# Mutating a nanobody against an XkdX family protein

This site on an XkdX family protein poses a mixed chemical problem. A helix carries acidic side chains among its isoleucines, while a neighboring strand and loop add more nonpolar and charged groups. Covering nonpolar surface is generally favorable, but stripping water from a charge is costly unless a partner replaces it.

Target sequence: MAKVKTYEFWFVQNKMYASKTIKRVHWWNKWLIMYGCIVLAKCKFKAIDITDEDALTIAKIEFEEDGYYEEVMGVRV

Starting nanobody: QLQLVESGGGLVQAGGSMRLSCAASRNSGRYEIGWHRQAPGKQRELVAKIVGSRINYADSVKGRFTISRDNTKNTVYLQMNSLKVEDTAVYYCAAHDFRRERDYWGQGTQVTVSS

This is the structural model for those sequences.
Amino acid sequence: MAKVKTYEFWFVQNKMYASKTIKRVHWWNKWLIMYGCIVLAKCKFKAIDITDEDALTIAKIEFEEDGYYEEVMGVRV
Amino acid sequence: QLQLVESGGGLVQAGGSMRLSCAASRNSGRYEIGWHRQAPGKQRELVAKIVGSRINYADSVKGRFTISRDNTKNTVYLQMNSLKVEDTAVYYCAAHDFRRERDYWGQGTQVTVSS
């Protein structure tokens, strides 16, 4: 029996250095992310039978369509 | 609004090959895209689907059909080999938008396999 899985990703900016990245969010890590990062955008969806890697790829595309691009030390990655 | 346009259908002899194309109007990489078919008097059934790196096939087509995607052209292909009369159907391209929980369908393309 295939189960519906919820994926939540936040596009964040690190408070300590110039990076903007996508982080997968779980109930147990939300406050850790908010402690270290500024949340710029959110993407949440449900899916069946996809990998975590594929879910991240989908989220990356969604963020890019909204104008959010990952950067490390000011360099788009 | 996502638009899907199928092409490549037609008449082919049993044992032959045919390639269907599904052109998406925008970034195909964020959708689950698949081919469905409906033969006369039958319910529509999934044939193949692709999302990211994952591919799934109906048992009836495994080993004969191959789904692939060209993200630079926003196009998904269905290569159909060793075609059988029972593969005769209208083939529909469909896309699922996970974030918006919405499905998009093409108008369909007829595939007829003659003996």

Nothing here is measured in a lab: every structure and outcome is a computed prediction. Numbering is sequential along each chain and follows no antibody scheme. All mutations are in the binder, and each variant is built on and compared with the current lead, the best design so far.

## S53→K and F98→L

S53 in CDR2 hydrogen-bonds to target D54, and F98 in CDR3 rests against target F45, A47 and I58. Together, the mutations weaken predicted binding. K53 trades a side-chain hydrogen bond for a salt bridge to target E53, L98 loses target I58, and binder R54 loses some loop contacts. Neither mutation can yet be blamed alone.

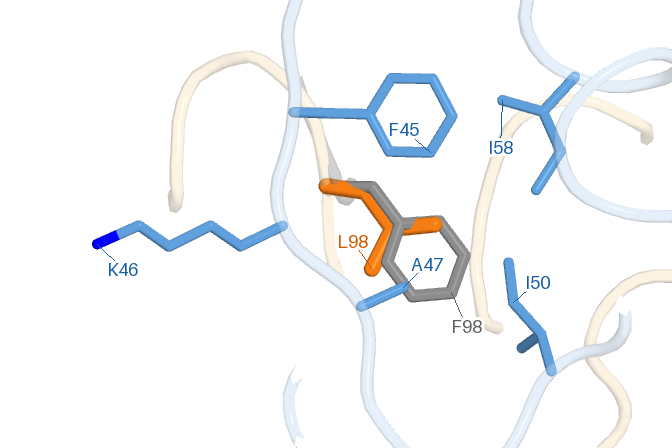
F98→L near target F45, A47 and I58, with the old side chain gray, the new one orange and target residues blue. Each close-up shows one of several predicted models, with close polar atoms joined by dashes; the text follows the consensus of the predictions, so the two can differ.

## R54→D and F98→E

Binder R54 lies along target loop residues D49, I50 and T51, while F98 covers the nonpolar patch. These mutations likely make a far looser binder, and no reliable pose emerges. Adding carboxylates beside acidic and nonpolar surfaces is a plausible cause.

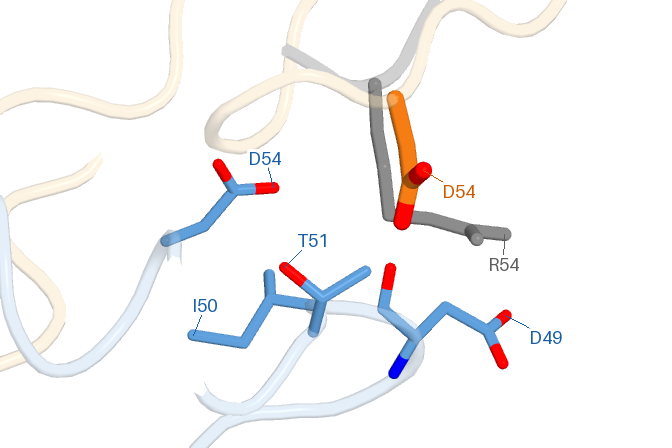
R54→D, laid onto the earlier design's pose, near target D49, I50, T51 and D54.

## E101→Q

E101 in CDR3 grazes target K46. The variant is flagged as probably looser than the current lead in the model. Q101 gains a hydrogen bond to the backbone of target K46, but binder S53 and R54 each lose one. The losses in CDR2 may outweigh the local gain.

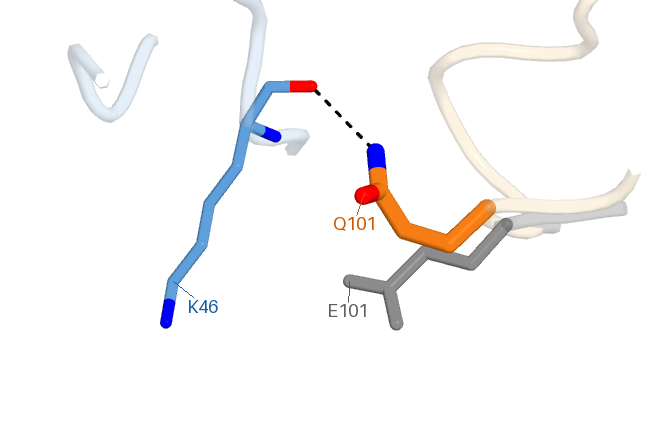
E101→Q beside target K46.

## F98→L

F98, which contacts target F45, A47 and I58, now changes alone. Introducing leucine increases predicted affinity, and this variant becomes the current lead. L98 keeps target F45 and A47 but gives up I58, so the contacts do not explain the gain. The result does implicate S53→K in the first variant's setback.

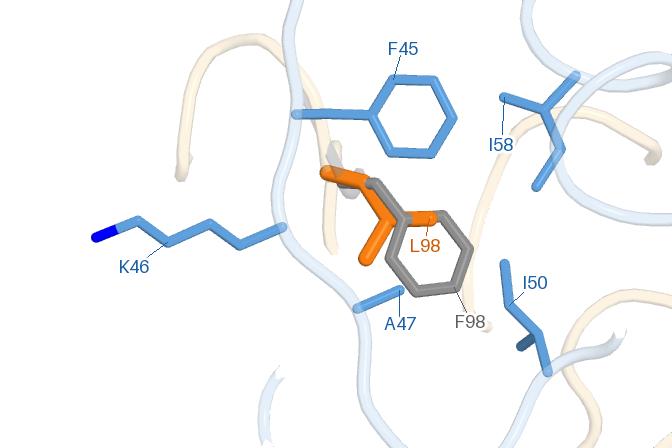
F98→L near target F45, A47, I50 and I58.

## R30→H

R30 in CDR1 lies against target I61 and forms salt bridges with E62 and E65. Against the current lead, predicted binding is a tie, so arginine stays. H30 loses both bridges but nestles against target I58, I61 and E62, which may compensate.

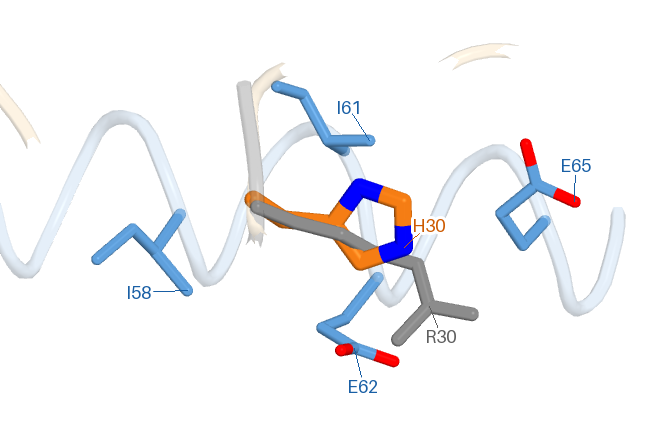
R30→H near target I58, I61, E62 and E65.

## R26→Y

R26 in CDR1 has no consistent target contact in the current lead. Tyrosine here weakens predicted binding. Y26 finds no steady partner either, leaving the result unexplained by contacts. Lost attraction to the acidic helix is one possibility.

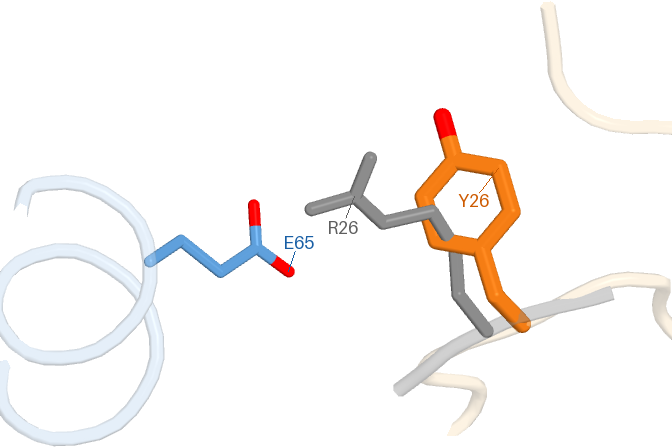
R26→Y shown with target E65.

## G29→S and R54→Y

G29 in CDR1 brushes target I58 and I61, and R54 now forms a salt bridge with target D49. The pair is expected to make a much looser binder. The variant cannot be placed with confidence, so crowding at binder position 29 and poor accommodation of tyrosine both remain guesses.

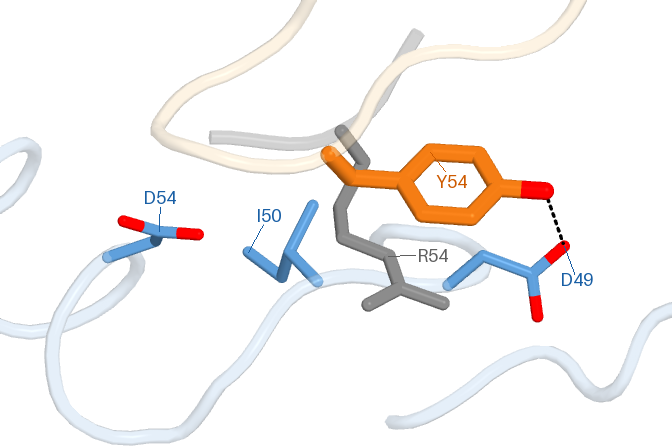
R54→Y near target D49, I50 and D54.

## G52→V and R54→S

G52 in CDR2 hardly reaches target D54, while R54 pairs with target D49. The prediction flags this variant as probably tighter, and it becomes the current lead. V52 sits against target D54, T57 and I58. Binder S54 touches target I50 and hydrogen-bonds to target D54 through both backbone and side chain. Filling a gap and satisfying the carboxylate could each contribute.

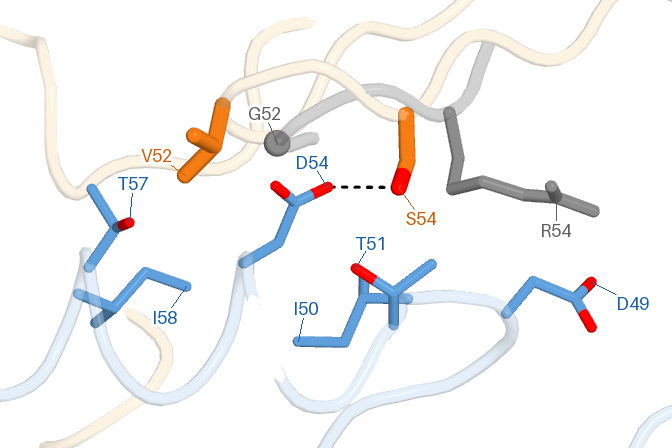
G52→V and R54→S near target D49, I50, D54, T57 and I58.

## R30→K and S53→T

R30 bridges to target E62 and E65, and S53 hydrogen-bonds to target D54. In predicted binding, the advantage goes to the variant, and both mutations are carried forward. K30 and T53 keep their predecessors' contacts. A subtly better fit is possible, but the contacts reveal no cause and neither mutation can be credited alone.

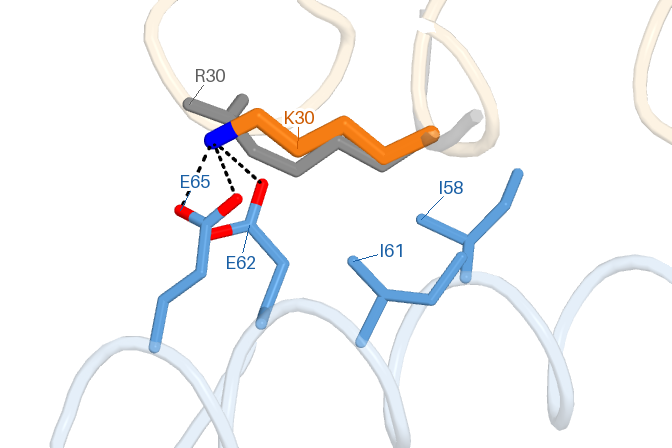
R30→K near target I58, I61, E62 and E65.

## D97→H and R99→N

In CDR3, D97 sits near the like charge of target E62. R99 forms salt bridges with target E62 and D66, touches C43 and hydrogen-bonds to the K42 backbone. Introducing the pair sharply decreases predicted affinity. H97 hydrogen-bonds to target E62, but N99 makes only glancing contact, and binder R100 loses its bridge to E62. Dismantling this network probably costs more than relieving the repulsion returns.

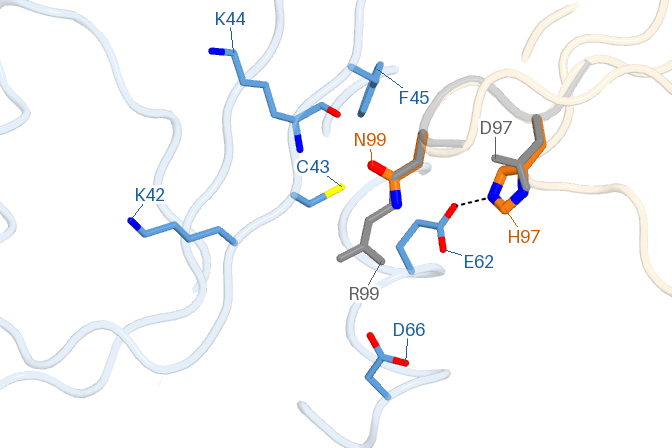
D97→H and R99→N near target K42, C43, E62 and D66.

## K30→N and V52→H

K30 pairs with target E62 and E65, and V52 contacts target D54, T57 and I58. The mutations weaken modelled binding. H52 keeps valine's partners, while N30 exchanges its salt bridges for hydrogen bonds to target E62 and the I58 backbone. Binder R99 also loses its bond to target K42. The lost charge may matter, though this pair cannot isolate it.

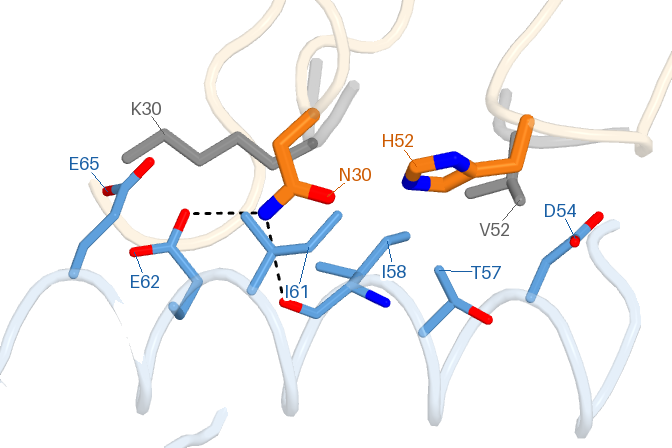
K30→N and V52→H near target D54, T57, I58, E62 and E65.

## K30→Y and N56→K

K30 engages the helix glutamates, while N56 in CDR2 only skims target D49. The computed result is a far looser binder. K56 gains a salt bridge to target D49, and Y30 lies along the helix, hydrogen-bonding to E65. However, lysine's bridges at binder position 30 vanish, and R99 loses target K42 and C43. These losses appear to dominate.

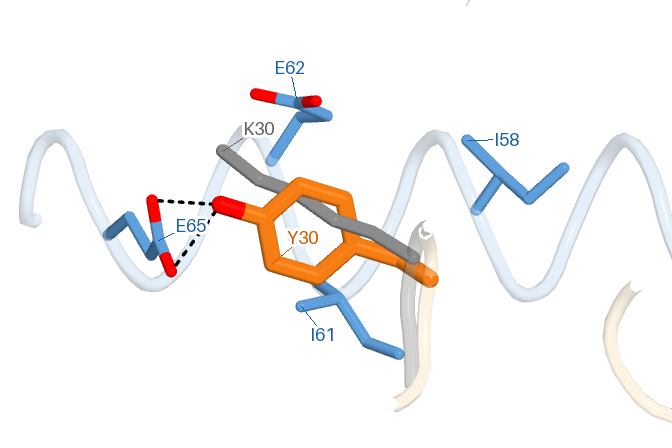
K30→Y near target I58, I61, E62 and E65.

## K30→F

K30, which spans target I61, E62 and E65, changes alone. This variant is flagged as probably much looser in the model. F30 touches only target I61, and binder R99 again loses target K42 and C43. A large aromatic ring here seems both to leave the acids unpaired and to disturb CDR3.

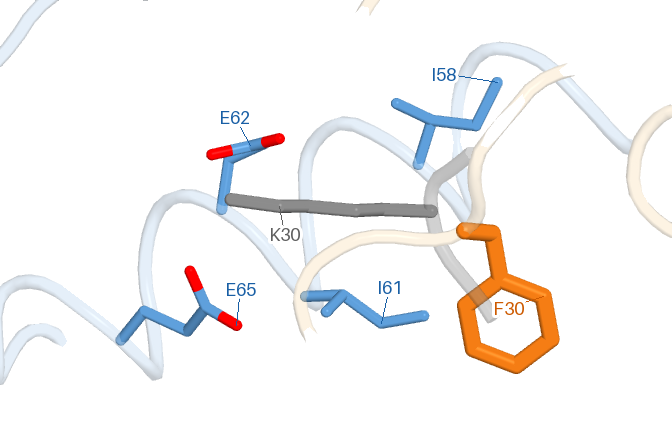
K30→F near target I58, I61, E62 and E65.

## V51→I and L98→F

V51 in CDR2 touches target I50, and L98 covers target F45 and A47. Introducing both mutations leaves predicted affinity about unchanged, so neither is kept. I51 retains target I50, F98 regains target I58, and binder K49 forms a salt bridge with target D49, while binder S54 loses target I50. Added contacts need not improve a design.

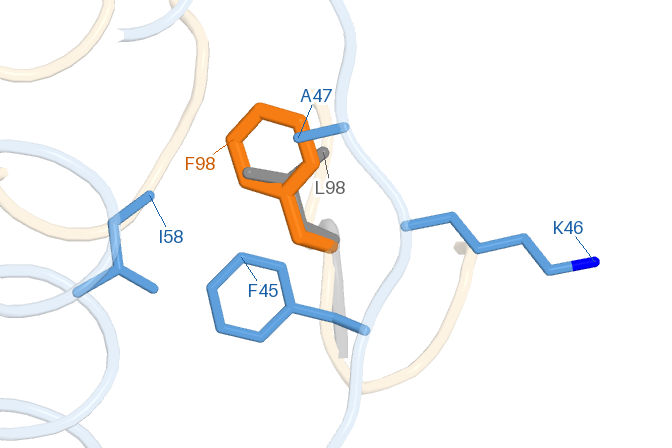
L98→F near target F45, K46, A47 and I58.

## K30→N

K30, the partner of target E62 and E65, now becomes asparagine with V52 intact. In predicted binding, the advantage stays with the current lead. N30 contacts target I58, I61 and E62 and hydrogen-bonds to E62, apparently too little to replace the salt bridges. Histidine's earlier tie with arginine suggests that shape matters alongside charge.

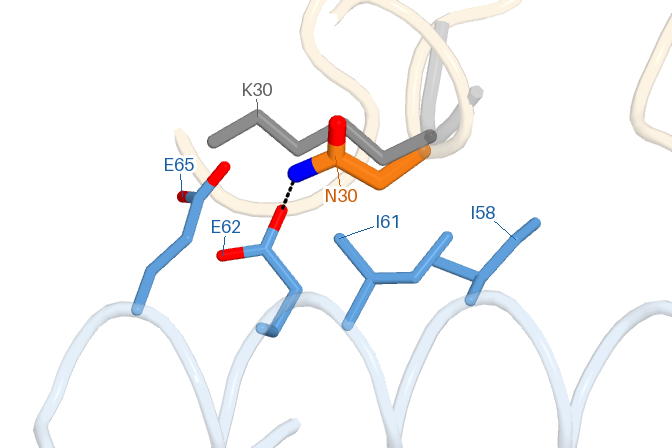
K30→N near target I58, I61, E62 and E65.

## V52→P and S54→G

V52 rests on the target helix, and binder S54 contacts target I50 and hydrogen-bonds to target D54. The pair greatly weakens predicted binding, leaving no dependable pose. Proline restricts the backbone while glycine loosens it and removes a hydroxyl, so CDR2 may lose its shape.

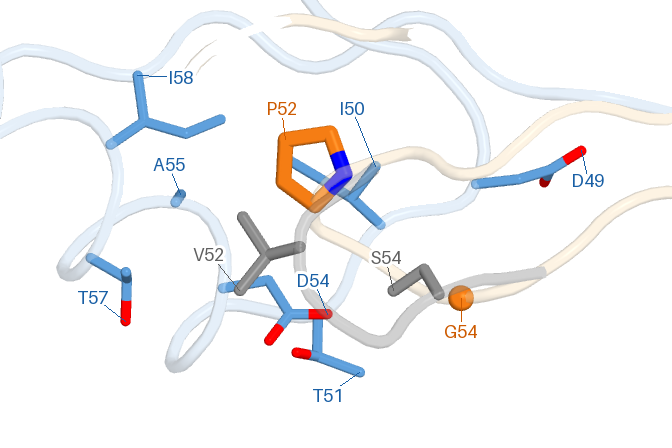
V52→P and S54→G, laid onto the earlier design's pose, near target I50, D54, T57 and I58.

## G29→M and T53→H

G29 lightly touches target I61, and T53 hydrogen-bonds to target D54. The variant is expected to be neither tighter nor looser, so the current lead stands. M29 settles against target I61, while H53 keeps only the backbone bond to D54. A gain and a loss may cancel, or both may be minor.

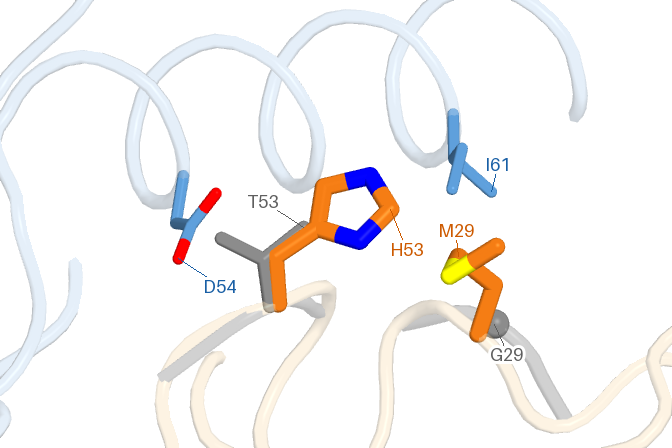
G29→M and T53→H near target D54 and I61.

## The resulting design

The best design overall carries R30→K, G52→V, S53→T, R54→S and F98→L. It is predicted to bind far better than the starting nanobody, with a confidently modelled interface.

Final sequence: QLQLVESGGGLVQAGGSMRLSCAASRNSGKYEIGWHRQAPGKQRELVAKIVVTSINYADSVKGRFTISRDNTKNTVYLQMNSLKVEDTAVYYCAAHDLRRERDYWGQGTQVTVSS

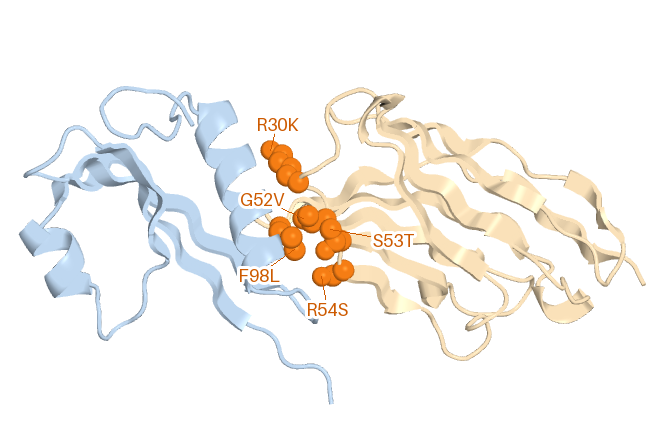
The whole final complex, with the target pale blue, the binder pale orange and side chains that differ from the start as orange spheres.

## What this target wants from a binder

The predictions favor positive side chains facing the acidic helix. Binder K30 pairs with target E62 and E65, R99 with E62 and D66, and R100 with E62. Binder R26 also reaches target E65 in the final model.

In CDR2, they favor compact side chains: nonpolar V51 and V52 against target I50 and I58, respectively, and hydroxyl-bearing T53 and S54 around target D54. Binder position 98 suits a hydrophobic residue over target F45 and A47, with leucine ahead of phenylalanine when compared alone.

The predictions disfavor asparagine or a large aromatic at binder position 30, tyrosine at 26, lysine at 53 and glutamine at 101. They also disfavor the paired changes that remove R99, put acids at 54 and 98, combine S29 with Y54, or bring proline and glycine into CDR2. A new contact is worth little if established ones are lost to make it.